# Substitutions in a helical minibinder against NifX

This site on the bacterial nitrogen fixation protein NifX mixes nonpolar side chains with lysines, threonines and a proline-rich loop. A binder has to cover the greasy surface while leaving polar groups either solvated or paired. All structures and outcomes here are computed predictions, and none comes from an experiment.

Target sequence: MKIAFTTSDRIHINAHFGWAREIDVYEISDQGYEFIETLKFEGDLKQDGNEDKVTPKLEALYDCTIVYVSAIGGTAAAKLIKKGVTPVKAKSEQDKIVDVLDKLVQTLKGSPPPWLRKALQQKPSSFEDDLEEETVV

Starting binder, 83 residues: HSLEEELRELLRWLKRAFGPENGVTLLGAYISRVYGDPELVFKSKEFKRLENELEEAVERGASDEEIREIIRKMIEVAERLRQ

The predicted pose of the binder on its target:
Amino acid sequence: MKIAFTTSDRIHINAHFGWAREIDVYEISDQGYEFIETLKFEGDLKQDGNEDKVTPKLEALYDCTIVYVSAIGGTAAAKLIKKGVTPVKAKSEQDKIVDVLDKLVQTLKGSPPPWLRKALQQKPSSFEDDLEEETVV
Amino acid sequence: HSLEEELRELLRWLKRAFGPENGVTLLGAYISRVYGDPELVFKSKEFKRLENELEEAVERGASDEEIREIIRKMIEVAERLRQ
Repeated sequence: MKIAFTTSDRIHINAHFGWAREIDVYEISDQGYEFIETLKFEGDLKQDGNEDKVTPKLEALYDCTIVYVSAIGGTAAAKLIKKGVTPVKAKSEQDKIVDVLDKLVQTLKGSPPPWLRKALQQKPSSFEDDLEEETVV
Repeated sequence: HSLEEELRELLRWLKRAFGPENGVTLLGAYISRVYGDPELVFKSKEFKRLENELEEAVERGASDEEIREIIRKMIEVAERLRQ
């Protein structure tokens, strides 16, 4: 499963989705987590909510299951969800990426639901189709 | 078991993994994508009200039957907003 974090310091989940210049991507399973890459984008500090700023991030996150953010606009959130990427909010901008990952690894050792288990086993290009197939369960 | 019961079990797991607020958000996102069109569903005041009801019910420890009923209504709203 790939999970993404909007971040300005690669430690904390402290960036608004629309303005984030960096998004850190991890692979996670019940065995642990591994840093994959930092995705880089042009940020605009003047105004957000522009769909042009969102489209590059949507394309780069196509194979992610979840993106952790400090904040996100409703239009961007709906577009992510339509693509099968669910934004979730960190409780505060002081929340650390590694603390979230540690908790998720422990939770994944349990019995994850079918759609999450399927995401853990599959690779990126068919994620959107797989999510639609989960509706049959 | 029913679809509502399967989604209630999913909510219980999501709540453990992500907390109660994000658990409801993730379930709402799943329902909106699977049964509706998220761009229409998240504009719906009725759907938002149901998400708030679900979050409140989870926080106060409502019965499984109440949780299933809220989930059933969320599915119905999403289905009406399908393209």

Binder helix 1 lies against target residues including Y68, L104 and T107, helix 2 crosses the target strand carrying T86 and V88, and helix 3 meets target I81 and K82. Each design is made from the baseline, the best binder so far, and compared with it. All substitutions are in the binder.

## Design 1: Y30E and V34T

Neither Y30 nor V34, both in helix 2, touches the target consistently. With both replaced, predicted binding is improved, and the pair enters the baseline. The new residues also lack steady contacts, but binder R33 gains a hydrogen bond to target T86. The benefit may be indirect and cannot be assigned to either substitution.

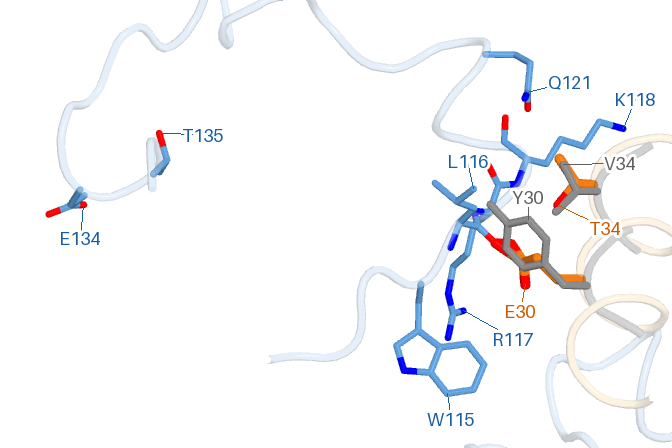
Y30E and V34T with target W115, L116 and R117; old side chains are gray, new ones orange and target residues blue. Throughout, dashed lines are the polar contacts of just the one model drawn; the text counts only contacts that most of the models share.

## Design 2: F18N and E39K

F18 in helix 1 rests against target I66, Y68 and L104, while E39 in helix 3 forms a salt bridge with target K82. This design is a far poorer predicted binder and is dropped. No reliable bound arrangement emerges. Lost hydrophobic packing and repulsion between lysines are both plausible causes.

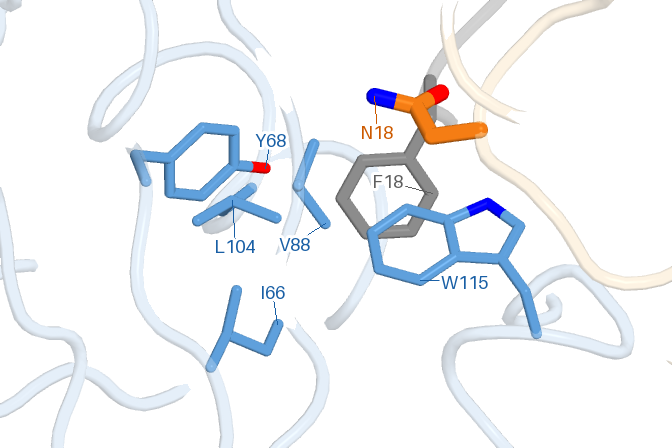
F18N with target I66, Y68 and L104.

## Design 3: P38R

P38 in helix 3 contacts target I81 and K82. Arginine reduces predicted binding, so proline stays. R38 keeps those neighbors and reaches target G84, but the binder shifts, losing hydrogen bonds from W13 to the target S111 backbone and from R33 to target T86. A long cation probably fits poorly beside the target lysine.

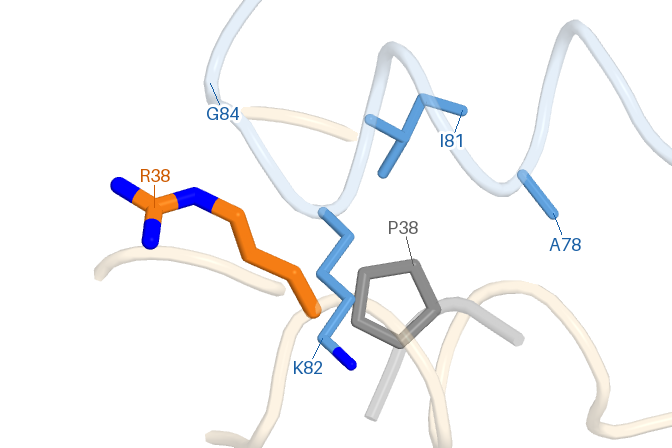
P38R with target I81, K82 and G84.

## Design 4: R16Q and E39Q

R16 in helix 1 only grazes target K103 and T107, whereas E39 pairs with target K82. The modelled interface deteriorates, and neither substitution is kept. Q16 remains peripheral; Q39 touches the lysine without a salt bridge, and binder R33 loses its bond to target T86. The missing charge pair is a likely cause, though R16Q may contribute.

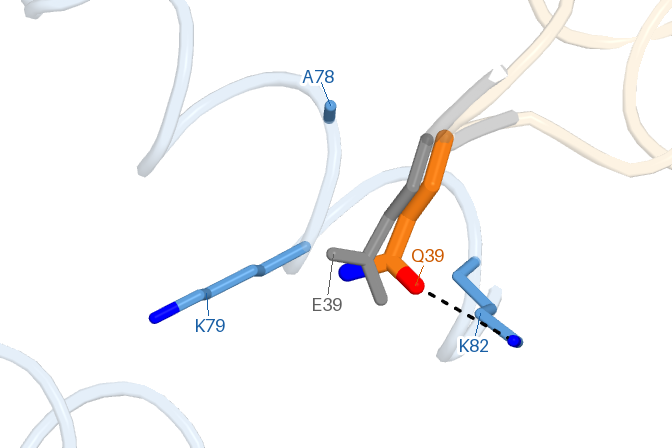
E39Q with target A78, K79 and K82.

## Design 5: L7W

L7 in helix 1 has no persistent target partner. Predicted binding is essentially unchanged, and the baseline stands. W7 finds no partner either, although the binder shifts: E30 meets target W115, and W13 loses its bond to the target S111 backbone. Extra bulk outside the interface appears to offer little.

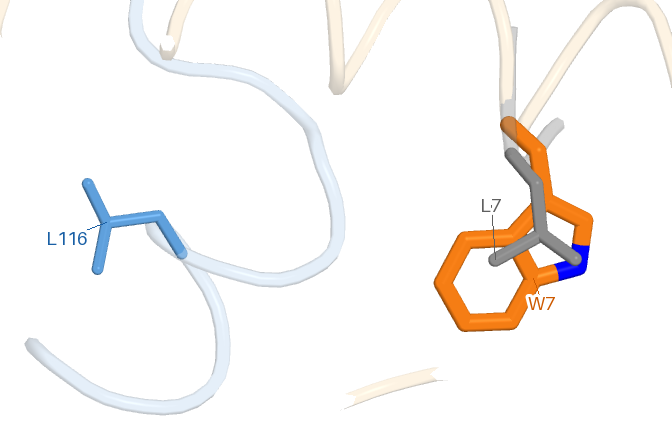
L7W with target L116.

## Design 6: F42Y

F42 in helix 3 sits against target A78 and I81. Tyrosine is predicted to stabilize the complex and is carried forward. Y42 retains target I81, while binder E39 picks up target A78. The added hydroxyl shows no hydrogen bond to the target in this model, so the contacts do not clearly explain the gain.

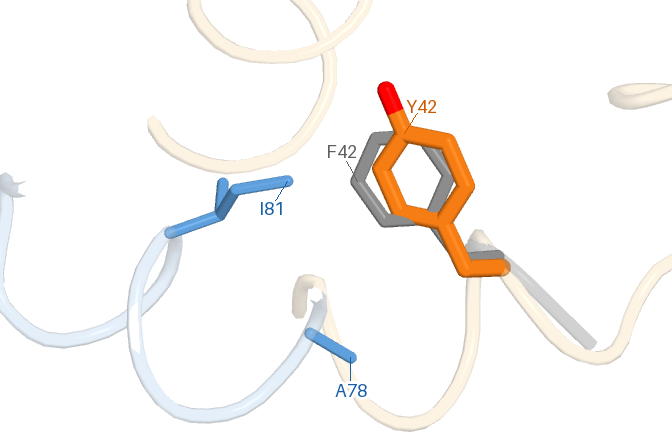
F42Y with target A78 and I81.

## Design 7: P38K

P38 still lies against target I81 and K82. With lysine here, predicted binding is sharply reduced, and the design is set aside. K38 touches only target I81, and binder A29 and R33 lose contacts, including the hydrogen bond to target T86. As with arginine, replacing a compact ring with a flexible cation seems to disturb neighboring helix 2.

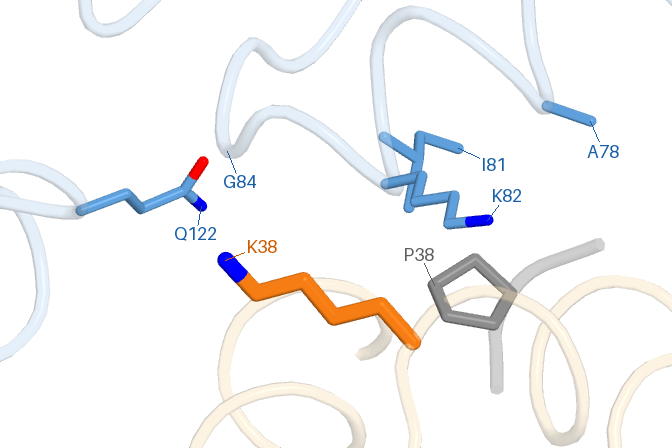
P38K with target I81, K82 and G84.

## Design 8: W13R and E39D

W13 in helix 1 nestles among target T107, L108, P113 and P114; E39 touches target A78 and pairs with K82. The substitutions are predicted to destabilize the complex severely, and both are discarded. The binder shifts, with R13 near the like-charged target R117. D39 keeps the salt bridge but loses its packing. Exchanging a broad aromatic surface for a repelled charge is probably the larger cost, although neither substitution is tested alone.

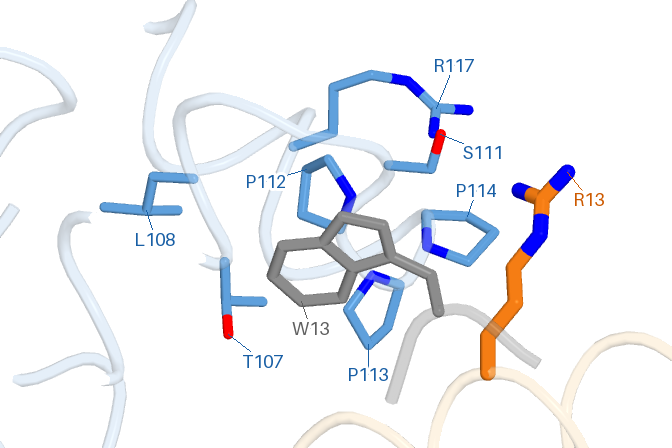
W13R with target T107, L108, P113 and R117.

## Design 9: L26I

L26 in helix 2 covers target I66, T86 and V88. The isoleucine variant is a better predicted binder and becomes the baseline. I26 has the same partners, while binder Y42 trades target I81 for G74 and A78. Branching closer to the backbone may fit the strands better and subtly reseat the binder.

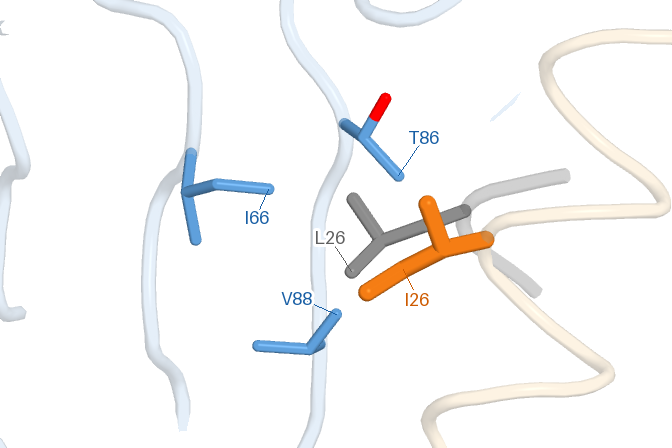
L26I with target I66, T86 and V88.

## Design 10: A29K

The methyl group of A29, in helix 2, meets target I81 and T86. Lysine makes the modelled interface deteriorate markedly and is not adopted. K29 touches target I81 and P87 but no longer T86. The space is probably too tight for a long, charged side chain.

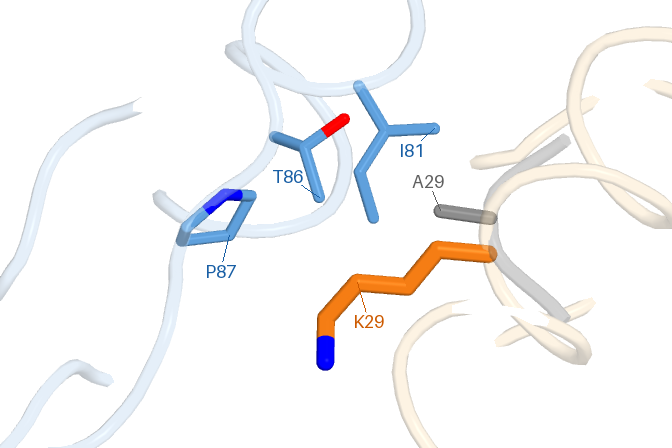
A29K with target I81, T86 and P87.

## Design 11: L14F

L14 in helix 1 makes no lasting contact with NifX. Predicted binding is reduced by the substitution, so leucine remains. F14 does reach target W115, showing that an added contact need not help. The ring might disturb the binder's own packing, but the contacts leave the cause open.

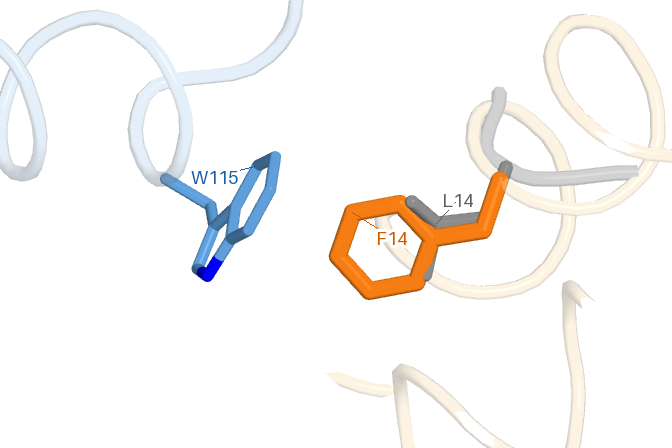
L14F with target W115.

## Design 12: N22Q

N22 in helix 2 touches target V88 and hydrogen-bonds to the target K89 backbone. Glutamine leaves predicted binding about the same, and the baseline keeps asparagine. Q22 preserves both interactions and reaches target K91, while binder R16 settles against target T107. Either amide apparently satisfies the backbone.

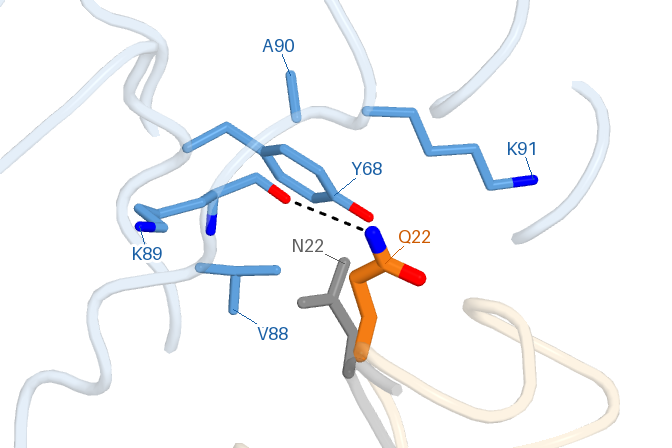
N22Q with target V88, K89 and K91.

## Design 13: L10N and Y42F

L10 in helix 1 contacts target W115. Y42 now lies along target G74, T75 and A78, hydrogen-bonding to the threonine. The result is a poorer predicted binder, leaving the baseline intact. N10 meets target P113 instead, and F42 returns to target A78 and I81 without the hydrogen bond. Design 6 suggests that removing the hydroxyl contributes; lost leucine packing may matter too.

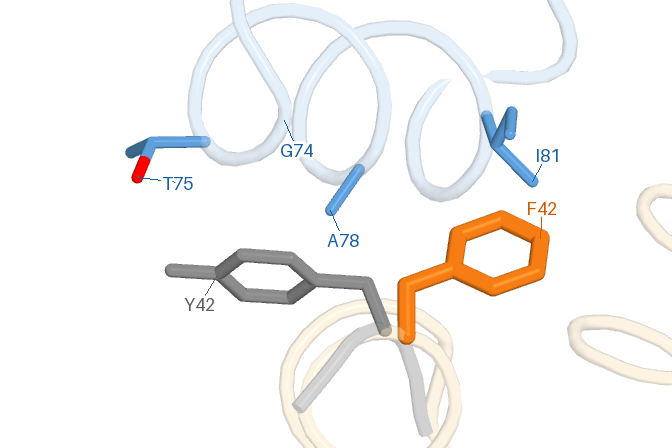
Y42F with target G74, T75, A78 and I81.

## Design 14: R33H

R33 in helix 2 lies over target G84 and hydrogen-bonds to target T86 and the I81 backbone. Histidine greatly reduces predicted binding and is rejected. H33 keeps the backbone bond and touches target K82, but loses G84 and T86. The binder shifts, and its loop residue D37 loses a salt bridge to target K82. Histidine likely lacks the reach to bridge the target's helix and strand.

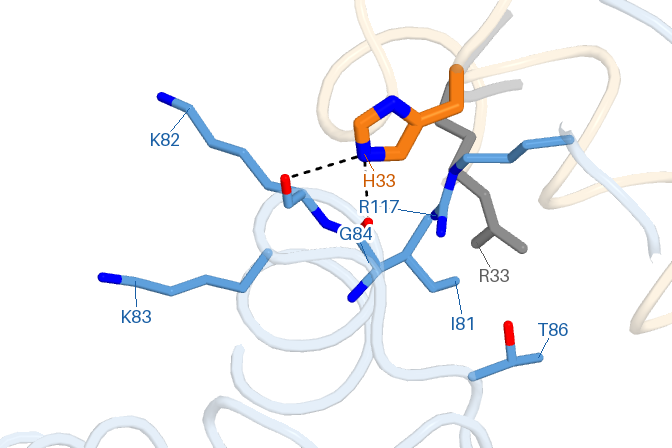
R33H with target I81, K82, G84 and T86.

## Design 15: N22V

N22 rests on target V88, its amide bonded to the target K89 backbone. Valine is predicted to destabilize the complex strongly, so asparagine is retained. V22 still touches target V88, but its side chain cannot hydrogen-bond. Given that glutamine is tolerated, the amide appears to be what matters.

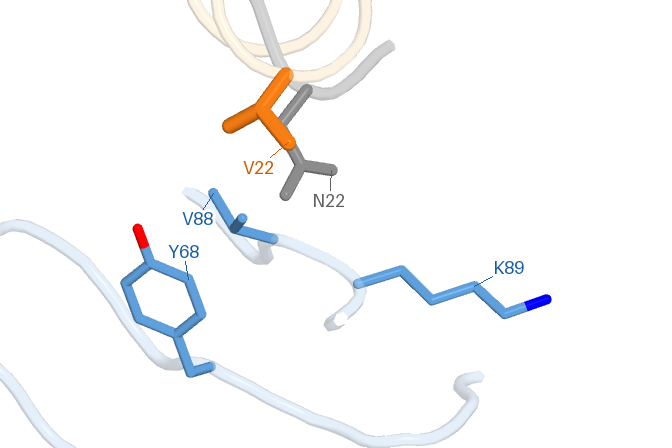
N22V with target Y68, V88 and K89.

## Design 16: A29G

A29 fits against target I81 and T86. With glycine, the modelled interface deteriorates, and alanine stays. G29 merely brushes target I81, and binder R33 loses its bond to target T86. Glycine probably leaves a gap and loosens the helix; together with A29K, this suggests a space suited to a methyl group.

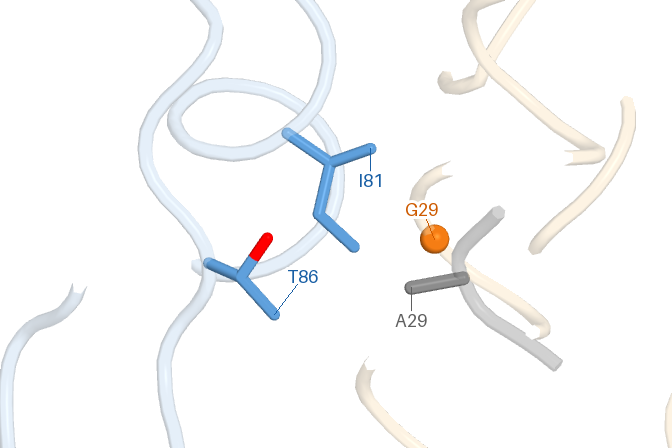
A29G with target I81 and T86.

## What the predictions favor

Design 9 is the best overall. It carries Y30E, V34T, F42Y and L26I, has a confidently modelled interface, and is a far better predicted binder than the starting design.

Final sequence: HSLEEELRELLRWLKRAFGPENGVTILGAEISRTYGDPELVYKSKEFKRLENELEEAVERGASDEEIREIIRKMIEVAERLRQ

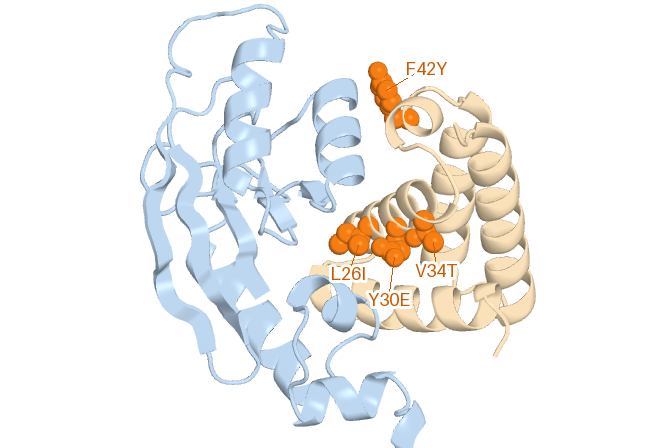
The final complex, with the target pale blue, the binder pale orange and side chains that differ from the start as orange spheres.

On binder helix 1, the predictions favor nonpolar coverage: L10 against target W115, aromatic W13 beside the proline-rich loop, and aromatic F18 on target I66, Y68 and L104. Polar replacements fare poorly, although each comes with a second substitution.

Helix 2 offers the clearest evidence. The models favor an amide at 22 for the target K89 backbone, isoleucine at 26 on the strands, alanine at 29 against target I81 and T86, and arginine at 33 to hydrogen-bond with both. Beyond this helix, they favor acidic D37 and E39 around target K82, compact P38 between them, and tyrosine at 42 beside target T75.

The predictions argue against long cations at binder positions 29 and 38, glycine at 29, phenylalanine at 14, and losing the hydrogen bonds at 22 or 33. On this surface, close fit and paired polar groups appear to matter more than added bulk.